Nanobody substitutions against a LexA repressor DNA-binding domain-containing protein from Bacillus infantis

Target sequence: MDYYYDEDRKTREEQVEEKEQAVLDAIEKLTERMSYSPSVGEITSACQSIKSKSTTHAYLKRLQRKGFIDWEPHSMRTIKIIKSSSAD

Starting nanobody, numbered sequentially along the chain: QVQLQESGGGLVQPGGSLRLSCAASGSISSILEMGWYRQTPGNQRELVATIYISGGIDYADSLKGRFTISRENAENTVYLQMNSLKPEDTAIYYCKYRGYTRNEPRGPYWGQGTQVTVSS

In silico complex, binder last:
Amino acid sequence: MDYYYDEDRKTREEQVEEKEQAVLDAIEKLTERMSYSPSVGEITSACQSIKSKSTTHAYLKRLQRKGFIDWEPHSMRTIKIIKSSSAD
Amino acid sequence: QVQLQESGGGLVQPGGSLRLSCAASGSISSILEMGWYRQTPGNQRELVATIYISGGIDYADSLKGRFTISRENAENTVYLQMNSLKPEDTAIYYCKYRGYTRNEPRGPYWGQGTQVTVSS
């Protein structure tokens, strides 16, 4: 008989959201700095909470699936953040 | 800083319907997602529905088919249509906003909650 205490206040959702934000921040910051879209490797280097390119790639796919970015995974420098059209 | 204004809660009979609305205002640049969570005494908040910037939608599995989330295209307002309400839907419903603002703050932001009571 196994008991599980529900003491974990930080959900998987919160952990994922933190990394999603970190990737989005890196994309925006790097794009502003370089004036072109960053590579997966450049994003990974800019995200302290993500240690590998494969993990970064997985988050890029998540962000695309949720519609936060548009991206061609097999093409370099195609990442764009989806923004509201009614910015005023 | 983002403010959320919830409305539409109240008392309803079993089988009835309610429509919740949540309007976001303040320093809004990009909305990643807006949605609804609910909470009963002694329990954690649970997902009801969320809509993403792209229009993609996630529902709690148990609520799909009875609840529908929608958004007005050119504004920062989401709606939750709740049909076929049951006593177990009685809860405080919270609006959640999550935005993309590199500077700060980016959320999540939560509304104050609106009470929904389903009772005879």

Binding was never measured; all structures and effects described here came from computational prediction.

1. The Ser30Leu + Pro108Phe mutation was predicted to boost affinity greatly, and the mutant became the template. In CDR1, Ser30 had only grazed target Lys83, whereas leucine lay along the target loop from Ile82 to Ser85. In CDR3, Phe108 covered target helix residues Glu17 and Gln21, where proline had made no lasting contact. Both larger side chains presumably buried more surface. The pose also shifted: binder Ser54 gained hydrogen bonds to the backbone of target Arg65 and Lys66, while binder Ile53 left target Ile82 and Lys83.

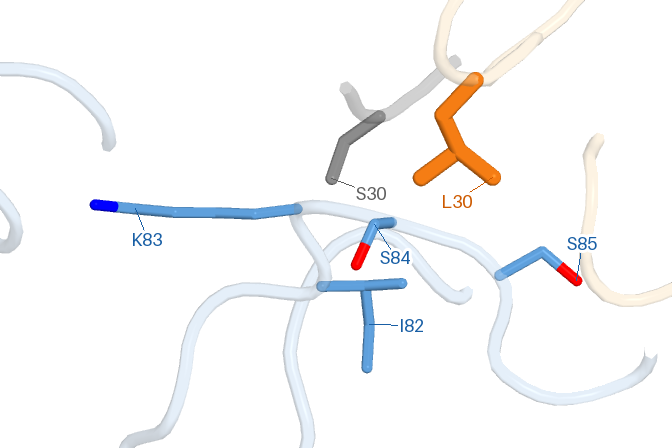
Ser30Leu beside target Ile82 to Ser85, with the old side chain gray, the new one orange and target residues blue. These views use one predicted model apiece and draw its polar contacts as dashes; the discussion ignores those that don't recur across predictions.

2. The Leu30Met + Ser54Arg change seemed to hurt predicted binding badly, and the template was kept. The mutant could not be placed reliably. Methionine altered the new loop contact, while arginine in CDR2 replaced a small hydrogen-bonding residue with a bulky cation beside target Arg65 and Lys66.

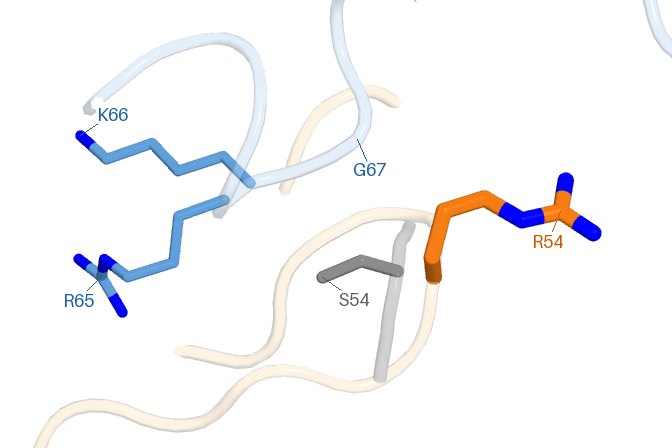
Ser54Arg overlaid on the template pose, near target Arg65, Lys66 and Gly67.

3. In modelled binding, Arg98Phe + Tyr100Trp left the binder on par with the template, which stayed. In CDR3, Phe98 gave up a salt bridge to target Glu20 and a hydrogen bond to Gln21, but removed a like charge near Lys66 and packed against Gln21, Leu24 and Phe68. Trp100 traded a hydrogen bond to target Glu28 for one to the Ile82 backbone and added contact with Ile81. Framework Gln44 lost touch with target Thr11. Gains and losses apparently cancelled.

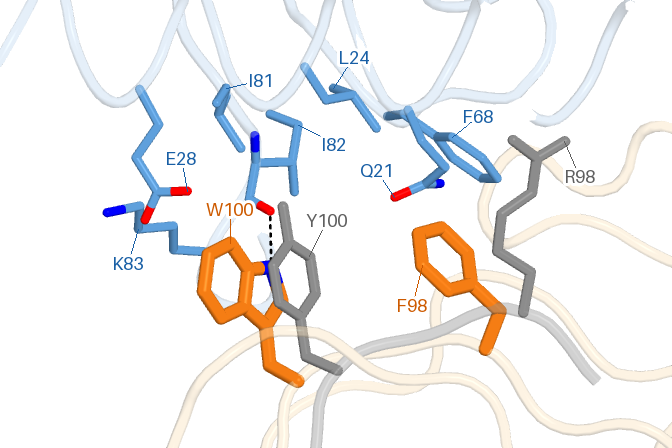
Arg98Phe + Tyr100Trp among target Gln21, Leu24, Glu28, Phe68 and Ile81 to Lys83.

4. Mutant Lys96Arg + Phe108Asn showed a large loss in computed affinity and was dropped. Its binding mode was uncertain. In CDR3, Lys96 had formed a salt bridge with target Glu17, and Phe108 had covered Glu17 and Gln21. Arginine kept the charge but changed its geometry; asparagine removed the broad ring.

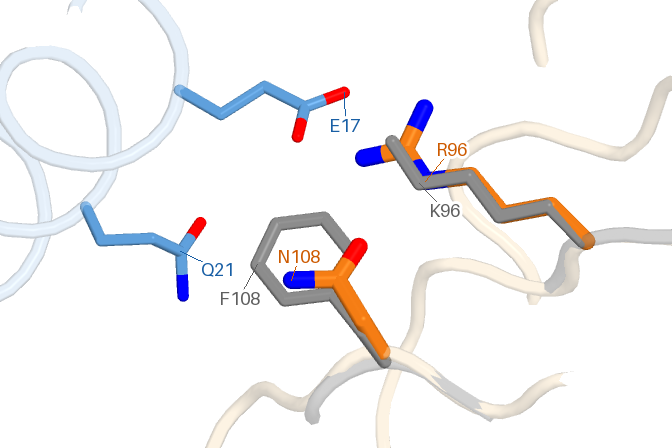
Lys96Arg + Phe108Asn overlaid on the template pose, near target Glu17 and Gln21.

5. The Ser29Asn + Phe108Leu mutation compromised predicted affinity and was not kept. Asn29 in CDR1 lost serine's faint contact with target Lys83. Leu108 only brushed target Glu17 and no longer covered Gln21, and binder Arg98 lost its hydrogen bond to that glutamine. Hydrophobicity alone may not replace the ring's reach.

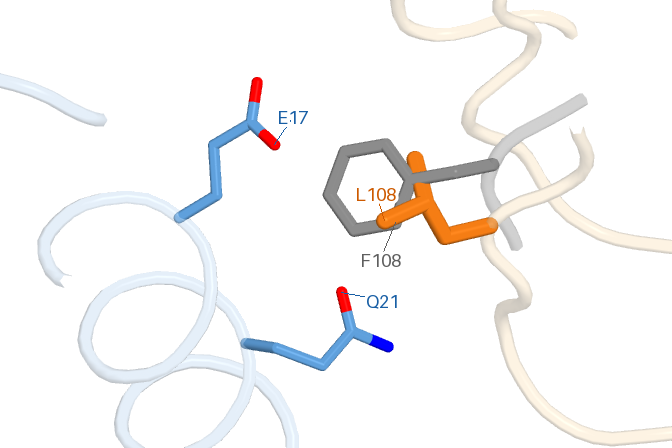
Phe108Leu beside target Glu17 and Gln21.

6. The Leu32Phe + Ile53Met change appeared very damaging to modelled binding and was discarded. No dependable complex emerged. Leu32 in CDR1 and Ile53 in CDR2 had both rested on target Phe68, with Ile53 also touching Gly67. The replacements were still hydrophobic, suggesting that shape mattered here.

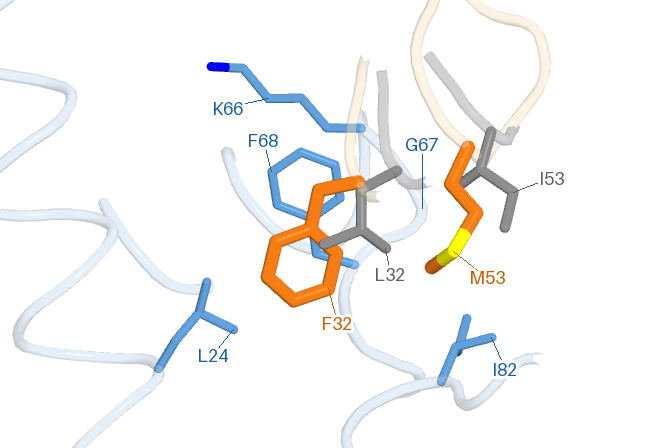
Leu32Phe + Ile53Met around target Leu24, Gly67, Phe68 and Ile82.

7. For predicted binding, Tyr52Val + Ile53Thr made the binder far inferior to the template, which was retained. The docking became unreliable. Tyr52 in CDR2 had lain against target Lys66 and Phe68. Shrinking it and making its neighbor smaller and more polar probably stripped cover from Phe68.

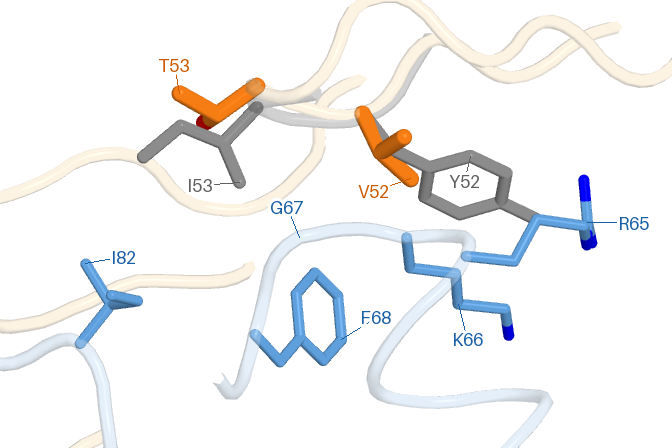
Tyr52Val + Ile53Thr overlaid on the template pose, near target Lys66, Gly67 and Phe68.

8. Mutant Tyr52Arg + Tyr100Phe suffered a steep drop in expected affinity and was set aside. Its position on the target was unresolved. Arginine put a positive charge where the ring had met target Lys66, and Phe100 lacked the hydroxyl that had bonded to target Glu28. Either could have contributed.

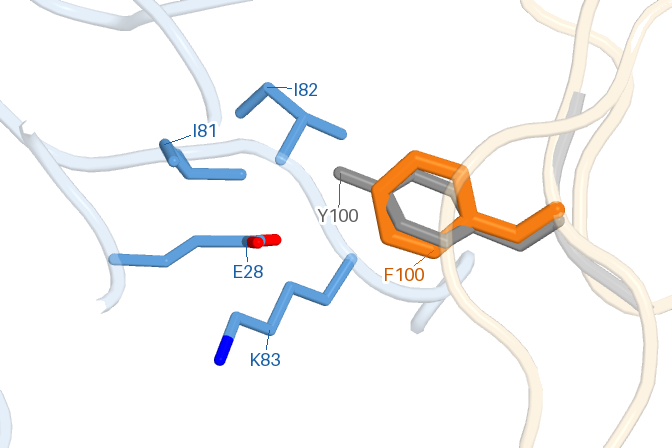
Tyr100Phe overlaid on the template pose, near target Glu28 and Ile81 to Lys83.

9. The Ser54Asp + Arg106Tyr mutation was predicted to weaken affinity severely and was rejected. No convincing pose remained. In CDR3, Arg106 had formed salt bridges with target Asp25 and Glu28, which tyrosine could not make. Aspartate might have suited the nearby basic residues, but it could not replace serine as a hydrogen-bond donor to the target backbone.

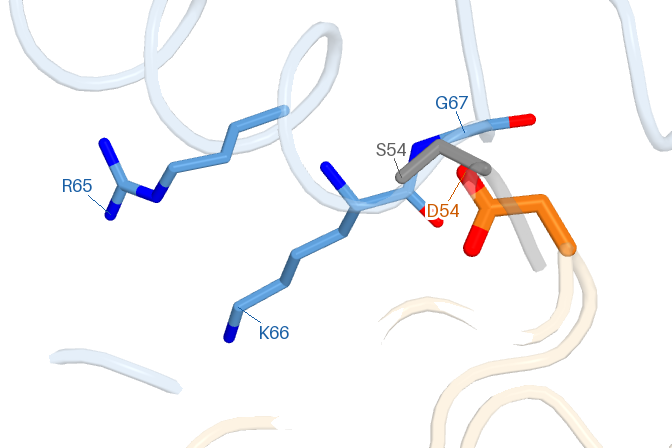
Ser54Asp beside target Arg65, Lys66 and Gly67.

10. The Leu32Gln + Tyr52Phe change seemed to hurt computed binding greatly, so the template stood. The complex was poorly defined. Glutamine brought a polar amide to the hydrophobic contact with target Phe68, while Phe52 lost only a hydroxyl. The former looked more disruptive, but neither was tested alone.

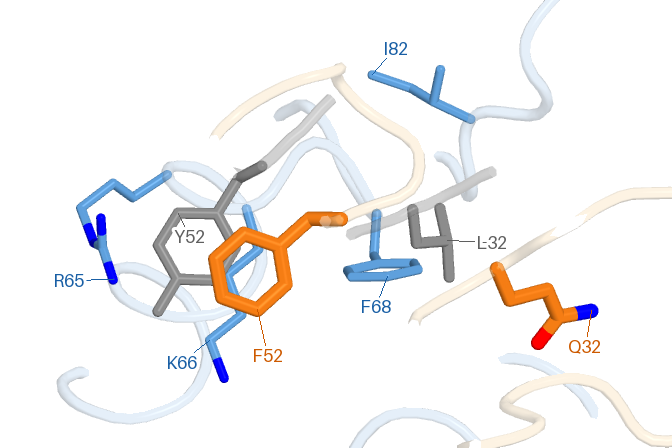
Leu32Gln + Tyr52Phe near target Arg65, Lys66, Phe68 and Ile82.

11. In modelled binding, Gly56Ala + Arg98Phe made the binder superior to the template, which it replaced. In CDR2, Ala56 packed against target Arg65, where glycine had made no steady contact, and the backbone of binder Ile57 gained a hydrogen bond to that arginine. Phe98 again exchanged polar contacts for packing on target Gln21 and Phe68, removing the charge near Lys66. Their separate contributions were unresolved.

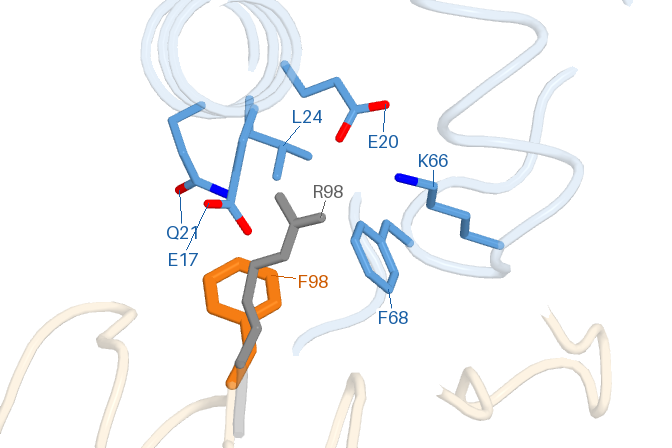
Arg98Phe among target Glu20, Gln21, Leu24, Lys66 and Phe68.

12. Mutant Asp58Asn + Phe98Ser showed a large loss in predicted affinity and went no further. It had no trustworthy pose. Asparagine removed the charge behind the CDR2 salt bridge from Asp58 to target Arg65, and serine was probably too short to span target Gln21 and Phe68.

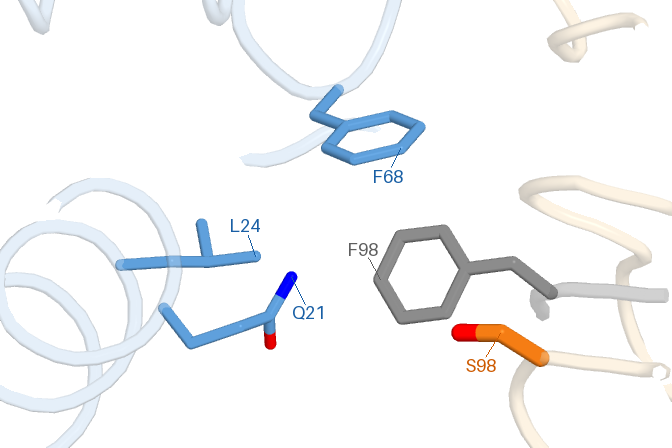
Phe98Ser near target Gln21, Leu24 and Phe68.

13. The Phe98Ile + Arg106Val mutation sharply compromised computed affinity and was not adopted. Placement was again uncertain. Isoleucine offered less reach toward target Gln21 and Phe68, and valine could not maintain the salt bridges to target Asp25 and Glu28. Both substitutions shortened side chains facing the same helix.

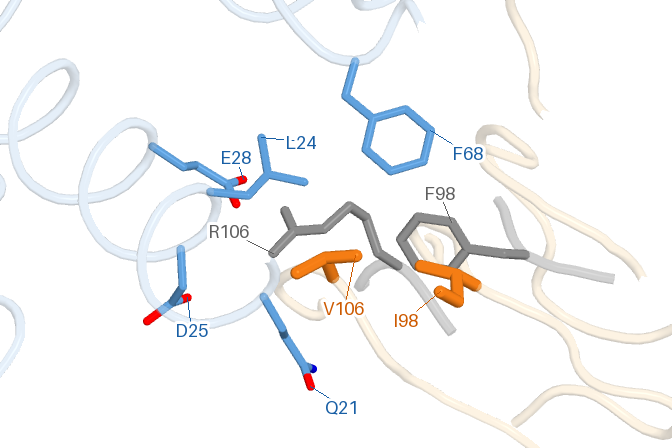
Phe98Ile + Arg106Val near target Gln21, Leu24, Asp25, Glu28 and Phe68.

14. The Tyr52Glu + Ser54Arg change appeared very harmful to predicted binding, and the template remained. No clear binding mode was found. Glutamate offered target Lys66 an opposite charge but removed the ring against Phe68, while arginine again displaced the serine that had bonded to the target backbone.

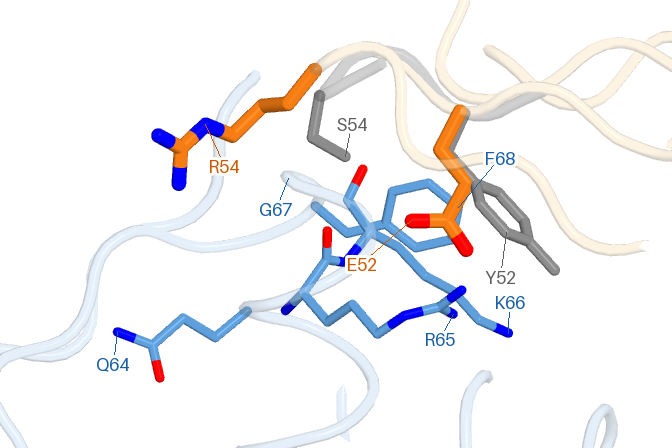
Tyr52Glu + Ser54Arg overlaid on the template pose, near target Gln64 to Phe68.

15. In expected binding, Ala56Asp + Tyr100Asn left the binder far inferior to the template, which was kept. Asp56 still packed against target Arg65 and added a salt bridge, but binder Ile57 lost its backbone hydrogen bond there. Asn100 held neither of tyrosine's contacts, with target Glu28 and Lys83. The extra ion pair apparently could not compensate.

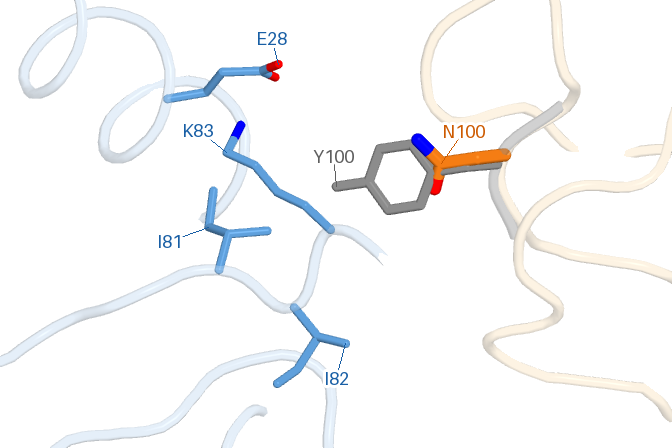
Tyr100Asn near target Glu28 and Ile81 to Lys83.

16. Mutant Glu33Asp + Tyr52Asn fell steeply in modelled affinity and was discarded. It could not be docked with confidence. Glu33 in CDR1 had sat near the like charge of target Glu17, and aspartate shortened it without neutralizing it. Asn52 removed the aromatic surface against target Lys66 and Phe68.

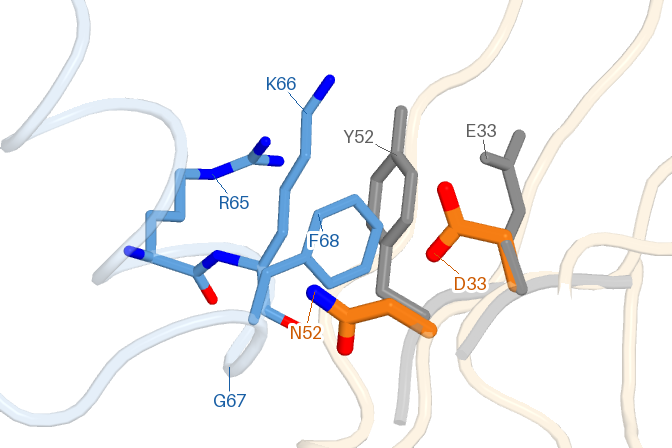
Glu33Asp + Tyr52Asn overlaid on the template pose, near target Arg65 to Phe68.

17. The Tyr100Trp + Pro105Arg mutation boosted predicted affinity, and the mutant became the template. Trp100 gave up the bond to target Glu28 but packed against Ile81 and Lys83 and bonded to the Ile82 backbone, while binder Phe98 gained contact with target Leu24. Position 105 in CDR3 made no lasting contact before or after. Since Trp100 had also appeared in the neutral mutant 3, Arg105 or the changed background may have mattered in ways the contacts did not explain.

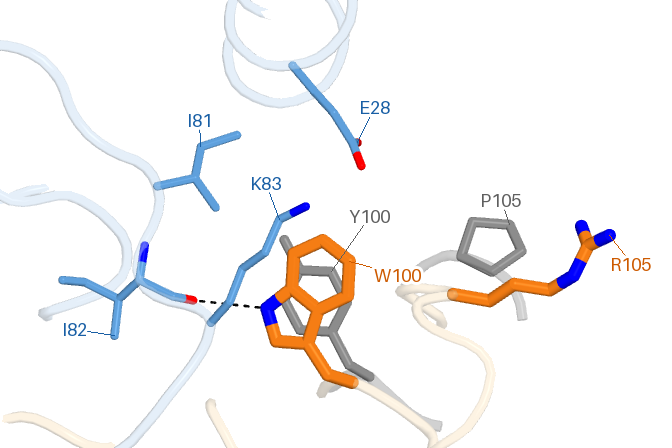
Tyr100Trp + Pro105Arg, shown with target Glu28 and Ile81 to Lys83.

18. The Ile53Pro + Trp100Leu change seemed to hurt computed binding severely and was dropped. No reliable pose was obtained. Proline replaced the residue touching target Gly67 and may have distorted CDR2. Leucine lacked both the broad indole that had covered target Ile81 and Lys83 and its hydrogen-bond donor.

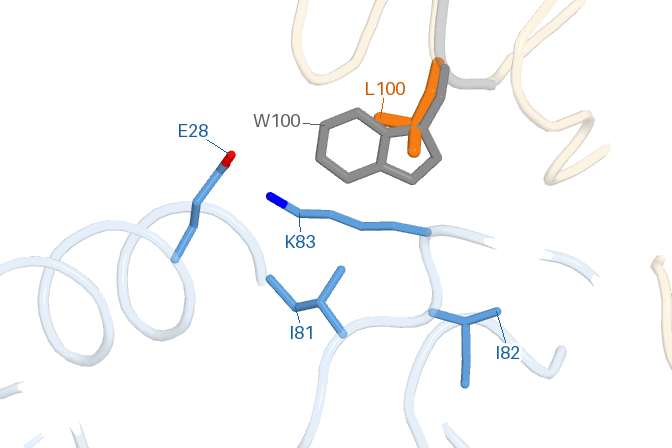
Trp100Leu overlaid on the template pose, near target Glu28 and Ile81 to Lys83.

The best design was mutant 17, carrying Ser30Leu + Gly56Ala + Arg98Phe + Tyr100Trp + Pro105Arg + Pro108Phe. It was predicted to bind far better than the starting nanobody, with a confidently modelled interface.

Final sequence: QVQLQESGGGLVQPGGSLRLSCAASGSISLILEMGWYRQTPGNQRELVATIYISGAIDYADSLKGRFTISRENAENTVYLQMNSLKPEDTAIYYCKYFGWTRNERRGFYWGQGTQVTVSS

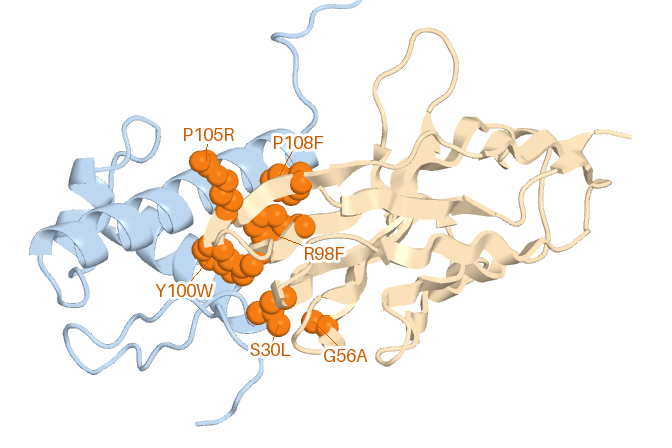
The whole final complex, with the target pale blue, the binder pale orange and side chains that differ from the start as orange spheres.

Substitutions always came in pairs, so preferences at single positions remained inferences. The predictions favored broad nonpolar cover from the binder: Leu30 and Trp100 on the target's Ile81 to Ser85 loop, Leu32, Tyr52 and Phe98 around target Phe68, Ile53 against target Gly67, and Phe108 over target Glu17 and Gln21. Beside target Arg65 and Lys66, they favored small residues, Ser54 and Ala56, that accommodated backbone hydrogen bonds. They also favored keeping the binder's complementary charges: Asp58 for target Arg65, Lys96 for target Glu17, and Arg106 for target Asp25 and Glu28. The changes to avoid, by these predictions, were replacing Tyr52, putting smaller side chains at 98, 100 or 108, charging 54 or 56, removing the charge at 58 or 106, and reshaping the residues at 32 and 53.